Designing a nanobody against an ascorbate-specific PTS EIIA component

A tyrosine sits in a loop of our target, offering a broad ring to pack against and a hydroxyl for hydrogen bonding. The target is the ascorbate-specific PTS system EIIA component from Bacillota, and the binder is a 112-residue nanobody. Every structure and binding outcome here is a computational estimate, and none has been measured.

Target sequence: MKEVISINNIKVNVNVKDWREAIEAAGNILLQNGNIKKKYIDDMVKAVVSMGPYMVITPGFALAHAKPSSDVLENSVSLITLKNPVKFGSINDPVNVVLCIACVDNISHINVLKAVAEKLMIEEMIAKIALCQSVEEVYSLING

Starting nanobody: EVQLVESGGGLVQAGGSLRLSCVASGIDFVLLTQAWYRQPPGNERDWVATIGIRNTEYADSVKGRFTVSRDNAKNTLYLQMNSLEPEDTATYYCWDYLLHIWGQGTLVTVSS

The predicted pose of the binder on its target:
């Protein structure tokens, strides 16, 4: 099975104060790797402000993303787990796992969404990821 | 190309019912988080209902009268609207949160 997420794009037990910092932390992994420009992170935050906490799609899990754009330089995925869960204002709060998706175009976006959804719809997957204490544990769960 | 297409709108008398449909085309996977919005004449687009993986949420103005549902085998989102009131008159739009796309809308007119 093809790797869903690179081990270098996973961080565990990240400290953040609120949902905005959670999105920024997940996005900064991609920014630091040169996969996106800063504006893509800003666009993700703006989407929550304008549309509400739609990206919290199941208990404990936010799928941070924005529309594909020229601010995405390379298709990429990051994942963080949070030391202290944060609230987005969703019925699915609190959130302790954030996965960020960045895609260069709509076709890539649909394909990446499909791959991520297939893994995350596995029963208990989010809860298992949230309990991981190491990057390697998360990597094995998602890519195994 | 991914599109959302609404249907089922029309003219109905107060107290009546309508069922709206939103068909997603151009995809081969299960849709996860979708919503219905409506835009009354001369007003802003208002949230009506959201359906996620495991839950549904409704605006207070429609609770008990409207039911959102989804048939993933058909990639179709539904809005069952009962006990319609003139204030429900609006163009109804479906929205996919993850794909960031809107449908074109279907007009519902509720006469007194």
């Amino acid at each position: 099975m093809k790797e869903v997420i690179s081990i270098n794009n996973i961080k565990v037990n990240v400290n953040v104060k609120d949902w905005r910092e959670a999105i920024e932390a997940a996005g900064n992994i991609l920014l630091q790797n040169g996969n996106i420009k800063k504006k893509y992170i800003d666009d993700m935050v703006k989407a929550v402000v304008s549309m509400g906490p739609y990206m919290v799609i199941t208990p404990g899990f936010a799928l941070a993303h924005a529309k594909p754009s020229s601010d995405v330089l390379e298709n990429s995925v990051s994942l963080i787990t949070l030391k202290n869960p944060v609230k987005f204002g969703s019925i699915n709060d609190p959130v302790n796992v954030v996965l960020c998706i960045a895609c260069v175009d709509n076709i890539s976006h649909i394909n990446v969404l499909k791959a991520v959804a297939e893994k995350l719809m596995i029963e208990e997957m989010i809860a298992k990821i949230a309990l991981c204490q190491s990057v390697e544990e998360v990597y094995s769960l998602i890519n195994g | 190309e991914v599109q959302l297409v609404e249907s089922g709108g029309g003219l109905v008398q107060a107290g009546g019912s309508l069922r709206l449909s939103c068909v997603a085309s151009g995809i081969d996977f299960v849709l996860l988080t979708q919503a219905w919005y409506r835009q009354p004449p001369g007003n802003e687009r208002d949230w009506v209902a959201t359906i996620g993986i495991r839950n549904t949420e409704y605006a207070d103005s429609v609770k008990g009268r409207f039911t959102v549902s989804r048939d993933n085998a058909k990639n179709t989102l539904y809005l069952q609207m009962n006990s319609l009131e003139p204030e429900d008159t609006a163009t109804y739009y479906c929205w996919d949160y993850l794909l960031h796309i809107w449908g074109q809308g279907t007009l519902v007119t509720v006469s007194s």

Residues are numbered sequentially along each chain, not by an antibody scheme. At the start, the binder's CDR1 loop meets target I110, K114 and M121, CDR2 meets I91 and N92, and CDR3 reaches H65 and that tyrosine, Y54. Each round builds on the best design so far and is judged against it.

1. How does binding shift if the binder takes on Y97P and L98M in CDR3? Prediction: it probably strengthens. Proline keeps the old tyrosine's contact with target Y54, while methionine lies against target I57 and H65 instead of leucine's L63 and L113. The backbone hydrogen bond to target H109 survives, and both positions gain backbone bonds to H65. The loop may be better seated, though we cannot divide the credit. Both mutations carry forward.

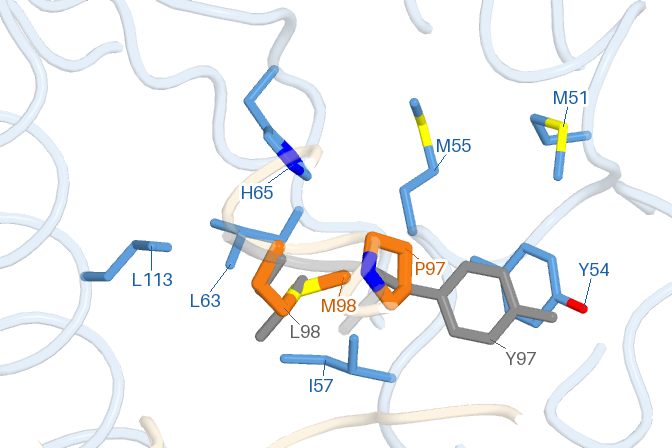
Y97P and L98M near target Y54, I57 and H65, with old side chains gray, new ones orange and target residues blue. The close-ups each come from a single predicted structure, whose polar contacts are dashed; only those that persist from model to model count as bonds in the text.

2. Does P97K leave the nanobody binding better or worse? Prediction: far worse. Proline rests on target Y54, but with lysine the binder cannot be placed reliably. A charge may be unwelcome beside that ring, though there are no contacts to confirm it. P97 stays.

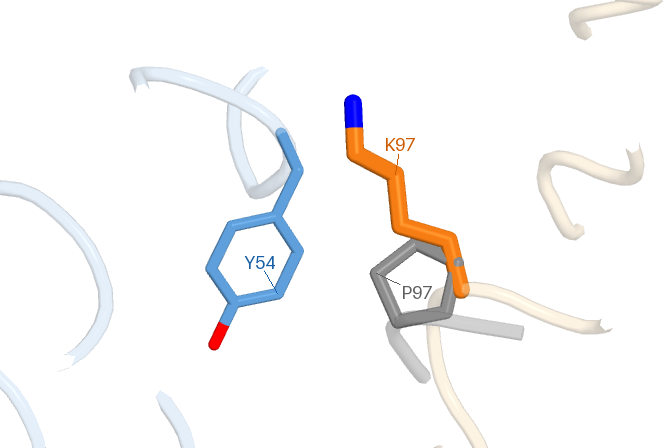
P97K beside target Y54.

3. With P97F and H100D in CDR3, would you call the binder stronger or weaker? Prediction: neither, it is comparable to before. Phenylalanine keeps proline's contacts and adds packing against target M55, I57 and H65. Aspartate retains target K67 but gives up histidine's contacts with H65 and A66. Gain and loss may cancel, and neither mutation is kept.

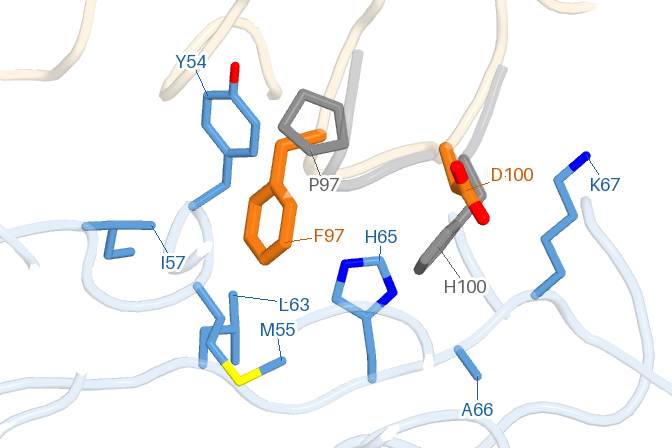
P97F and H100D among target Y54, M55, H65 and K67.

4. Are R54E in CDR2 and P97Y likely to hurt the interaction? Prediction: no, it probably stays the same. Arginine's hydrogen bond to target T58 goes, and glutamate only grazes P59. Tyrosine meets target M51 and Y54 and keeps the backbone bond to H65, so that bond does not require proline. The design stays as it is.

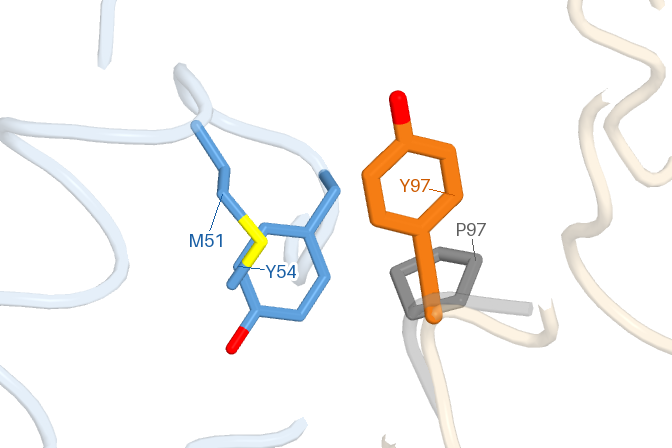
P97Y beside target M51 and Y54.

5. What happens to binding with I27V, L32K and T33D in CDR1? Prediction: it likely weakens sharply. Beforehand, binder I27 touches target I110, L32 touches I57 and A117, and T33 skims Y54 and I57. Afterward, no dependable binding arrangement emerges. Placing charges against this greasy surface is a plausible cause, but no mutation is isolated. All are dropped.

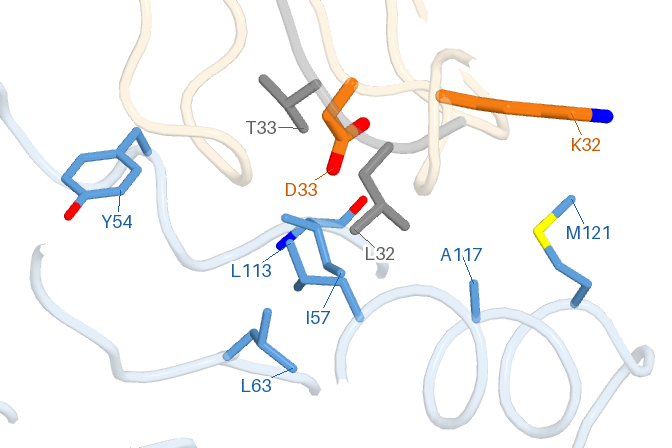
L32K and T33D near target Y54, I57 and A117.

6. Is binding better or worse with I53V in CDR2? Prediction: better. Isoleucine leans on target I57, whereas valine, one carbon smaller, settles against T58 and M121. This mutation comes alone and earns the credit, probably because the shorter branch fits this spot more comfortably. We keep it.

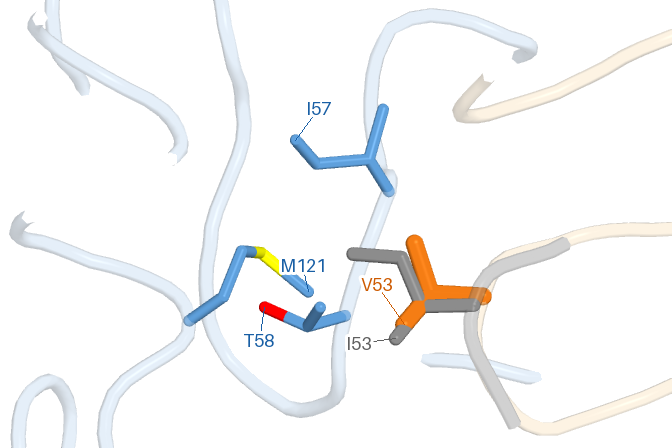
I53V among target I57, T58 and M121.

7. Does V53W make a stronger or weaker binder? Prediction: weaker. Tryptophan keeps valine's partners and adds target I57 and L120, but binder T50 loses touch with target Y54. The bulky ring may gain local contact at the expense of the wider fit. V53 remains.

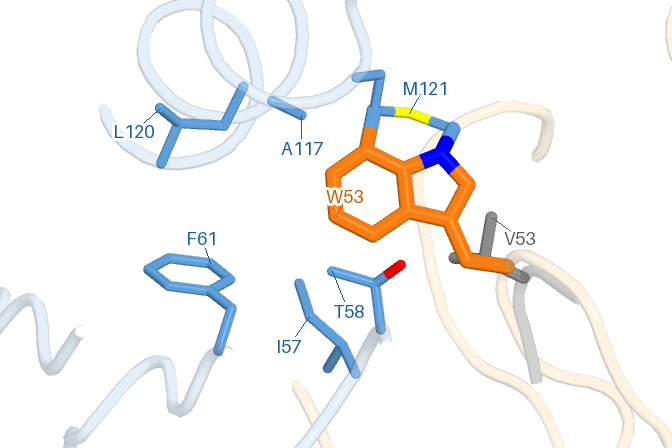
V53W among target I57, T58, L120 and M121.

8. Should we expect D28V, E57L and L99A, one in each CDR, to hurt? Prediction: yes, badly. In the best design so far, binder E57 rests against target I91, while D28 brushes target K114 and L99 brushes I110 and L113. The mutant has no trustworthy placement, so contacts cannot tell us which change matters. None is kept.

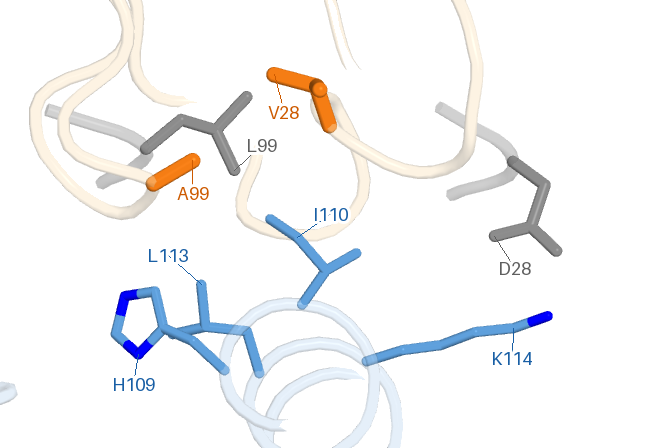
D28V and L99A near target I110, L113 and K114.

9. How does binding respond to H100D alone? Prediction: it likely weakens. Histidine hydrogen-bonds to target H65 and lies along H65, A66 and K67. Aspartate instead touches target M51 and forms a salt bridge with K67. Meanwhile, binder Y37 and W102 lose their packing against M51, and T50 loses target Y54. The charge pair apparently cannot repay those losses, so H100 stays.

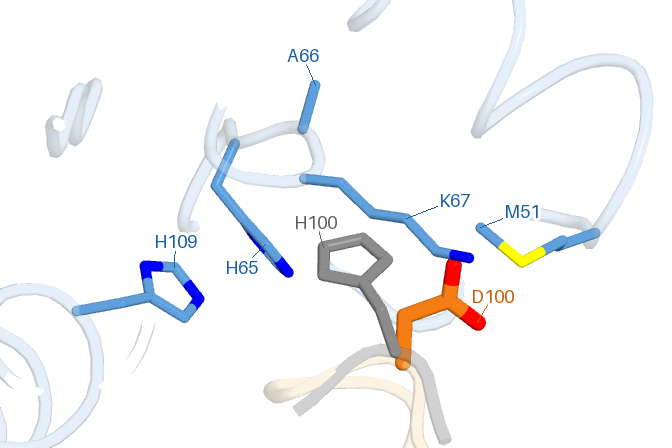
H100D near target M51, H65, A66 and K67.

10. Do T33V and A35L in CDR1 leave binding better or worse? Prediction: worse. Valine firms up threonine's faint contact with target I57, but leucine loses alanine's contact with target Y54. Binder Y37 also loses its hydrogen bond to that tyrosine, and T50 its packing. Perhaps leucine is too large here, though it is not tested alone. Both are discarded.

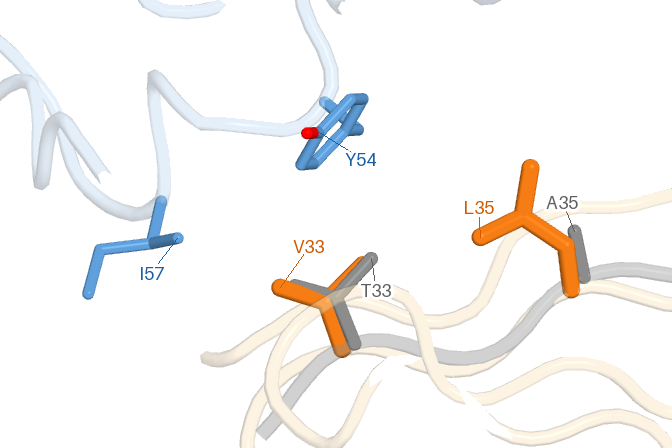
T33V and A35L beside target Y54 and I57.

11. Would you expect a stronger or weaker binder from F29Y, T33F and M98Y? Prediction: much weaker. Binder position 29 trades target L113 for I110, F33 presses on Y54, and Y98 adds L63 and L113 to methionine's partners. However, the hydrogen bonds from binder Y37 to target Y54 and from binder H100 to target H65 disappear. The combined bulk may push polar partners out of line. We keep none.

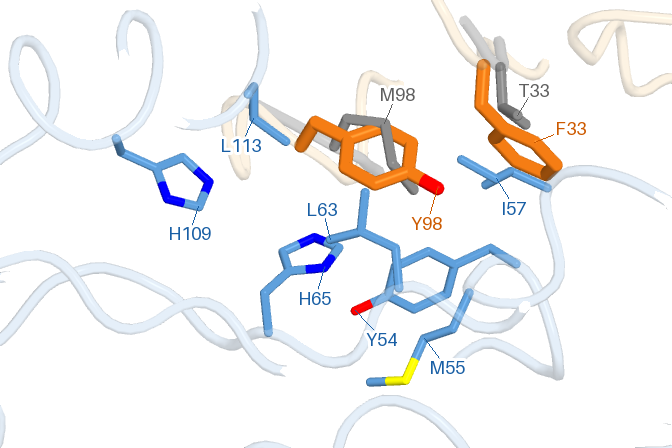
T33F and M98Y among target Y54, I57, L63 and H65.

12. Are M98L and H100W likely to harm the interaction? Prediction: yes, they probably do. Leucine exchanges methionine's contact with target H65 for L113. Tryptophan reaches target A47 and Y54 but lacks histidine's hydrogen bond to H65. Again, the Y37 hydrogen bond and T50 contact from the binder to target Y54 are lost, which may outweigh the new packing. The pair is dropped.

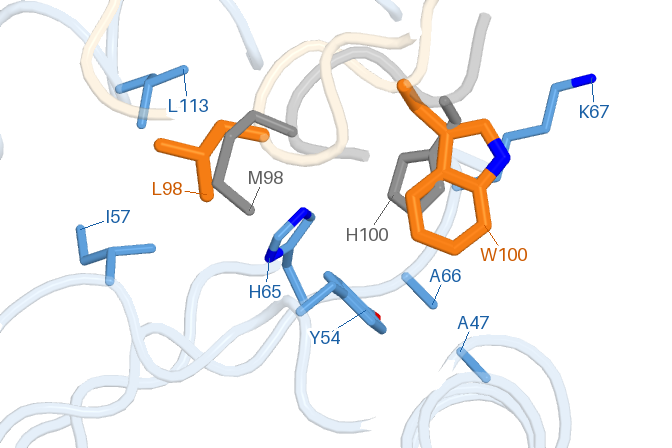
M98L and H100W near target A47, Y54, H65 and L113.

13. Which way does binding move with R54V and H100F? Prediction: it probably strengthens. Valine sits against target P59, which arginine only skims. Phenylalanine gives up histidine's hydrogen bond but still covers target H65, A66 and K67, and adds A47. Moderately sized nonpolar groups seem to suit these surfaces, although either mutation could supply the gain. Both carry forward.

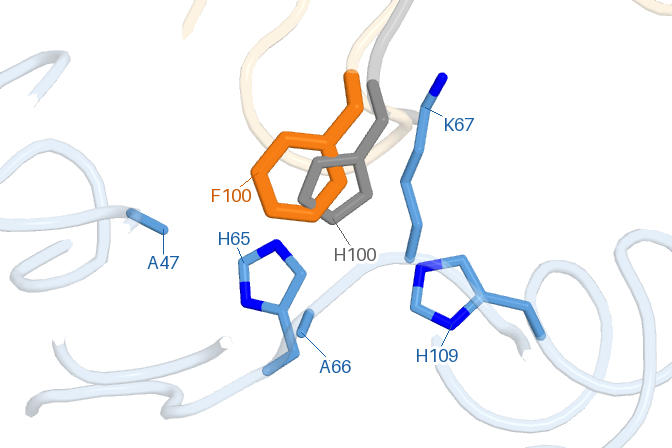
H100F beside target A47, H65, A66 and K67.

14. Is binding better or worse after V30I and Q34M in CDR1? Prediction: neither, it looks about equal. Neither original residue holds a stable contact with the target. Afterward, I30 just reaches target A117 and M34 stays out of contact, consistent with so little effect. Neither is adopted.

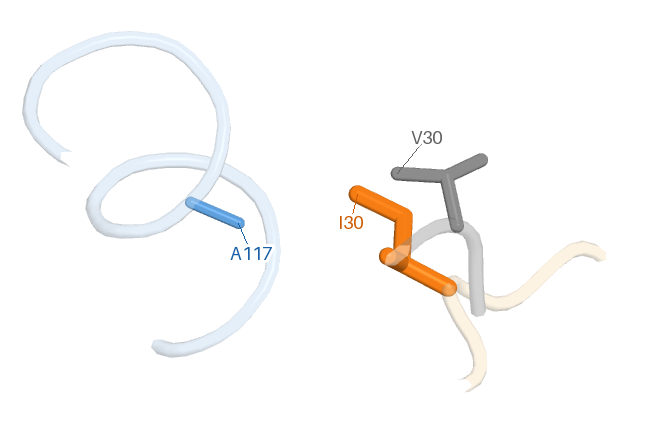
V30I near target A117.

15. Do V30I, L31P and T33V give a stronger or weaker binder? Prediction: stronger. Valine keeps threonine's contact with target Y54 and adds I57, while binder positions 30 and 31 make no lasting contact before or after. Replacing a hydroxyl with a methyl may suit the nonpolar patch, and proline may stiffen CDR1, but we cannot separate these effects. All three are kept.

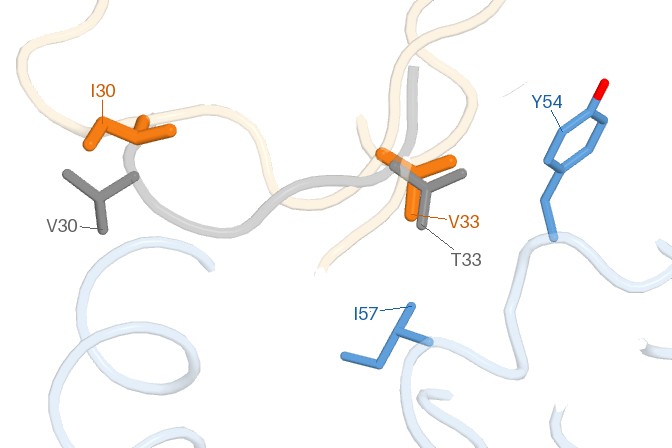
V30I and T33V with target Y54 and I57.

16. Will L32A and V53H hurt the interaction? Prediction: yes, most likely. Leucine reaches target A117 and M121, whereas alanine touches I57 instead. Histidine retains valine's contact with target M121 but loses T58. Thinner nonpolar cover around M121 is a reasonable explanation. We retain L32 and V53.

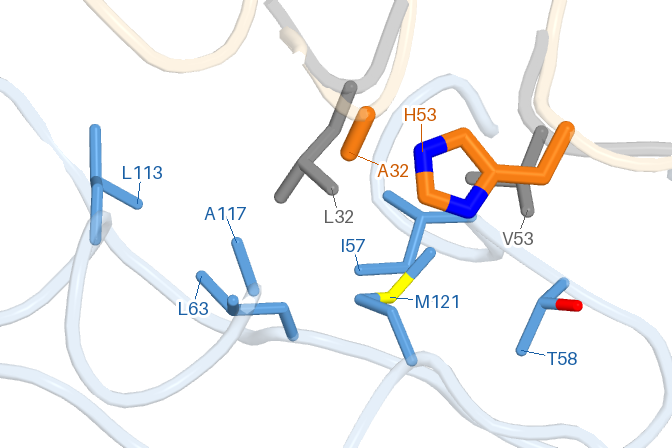
L32A and V53H among target I57, T58, A117 and M121.

17. How does binding change with L32Y, M98W and F100W? Prediction: it likely weakens greatly. Tyrosine keeps leucine's partners, and W100 adds target M51 and Y54. W98 extends to target A117 and M121 but abandons Y54 and H65, including the backbone bond to H65. Binder V33 and W95 also lose target Y54, as does the Y37 hydrogen bond. Crowding is a plausible cause, and all three are rejected.

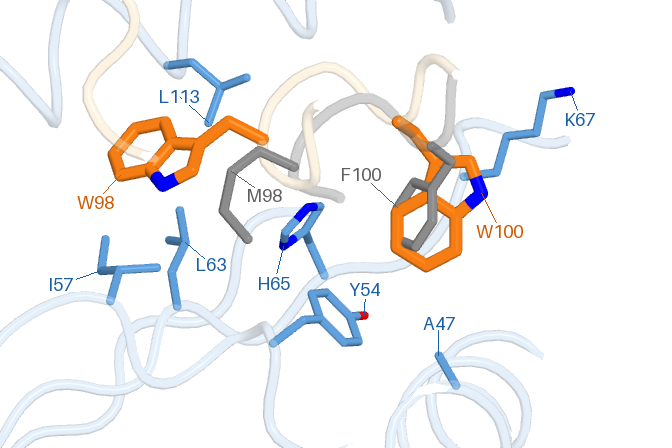
M98W and F100W among target A47, Y54, H65 and L113.

The best design overall comes from round 15 and is predicted to bind far better than the start, with a confidently modelled interface. It carries V30I, L31P, T33V, I53V, R54V, Y97P, L98M and H100F.

Final nanobody: EVQLVESGGGLVQAGGSLRLSCVASGIDFIPLVQAWYRQPPGNERDWVATIGVVNTEYADSVKGRFTVSRDNAKNTLYLQMNSLEPEDTATYYCWDPMLFIWGQGTLVTVSS

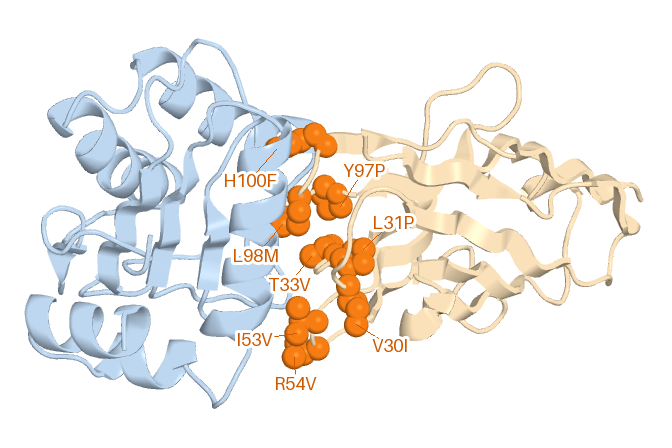
The final complex, with the target pale blue, the binder pale orange and side chains that differ from the start as orange spheres.

So what does this target want? The predictions favor a close fit around target Y54, supplied by binder V33, A35, T50, W95, P97 and M98, with a hydrogen bond from Y37. They favor flexible methionine at binder position 98, its backbone bonded to target H65 and H109, and a single ring such as phenylalanine at 100. Proline suits 97, where aromatic rings also appear tolerable. In CDR2, they favor compact valines at 53 and 54 against target T58, P59 and M121. Binder L32 covers target A117 and M121, while D28 and N55 make polar contacts with target K114 and N92.

The predictions discourage lysine at binder position 97, aspartate at 100 and tryptophan at 53. Less certainly, because these come in combinations, they discourage charges at 32 and 33, leucine at 35, aromatic rings at 98 and tryptophan at 100. Above all, they disfavor added bulk that gains local contact while loosening the fit around target Y54.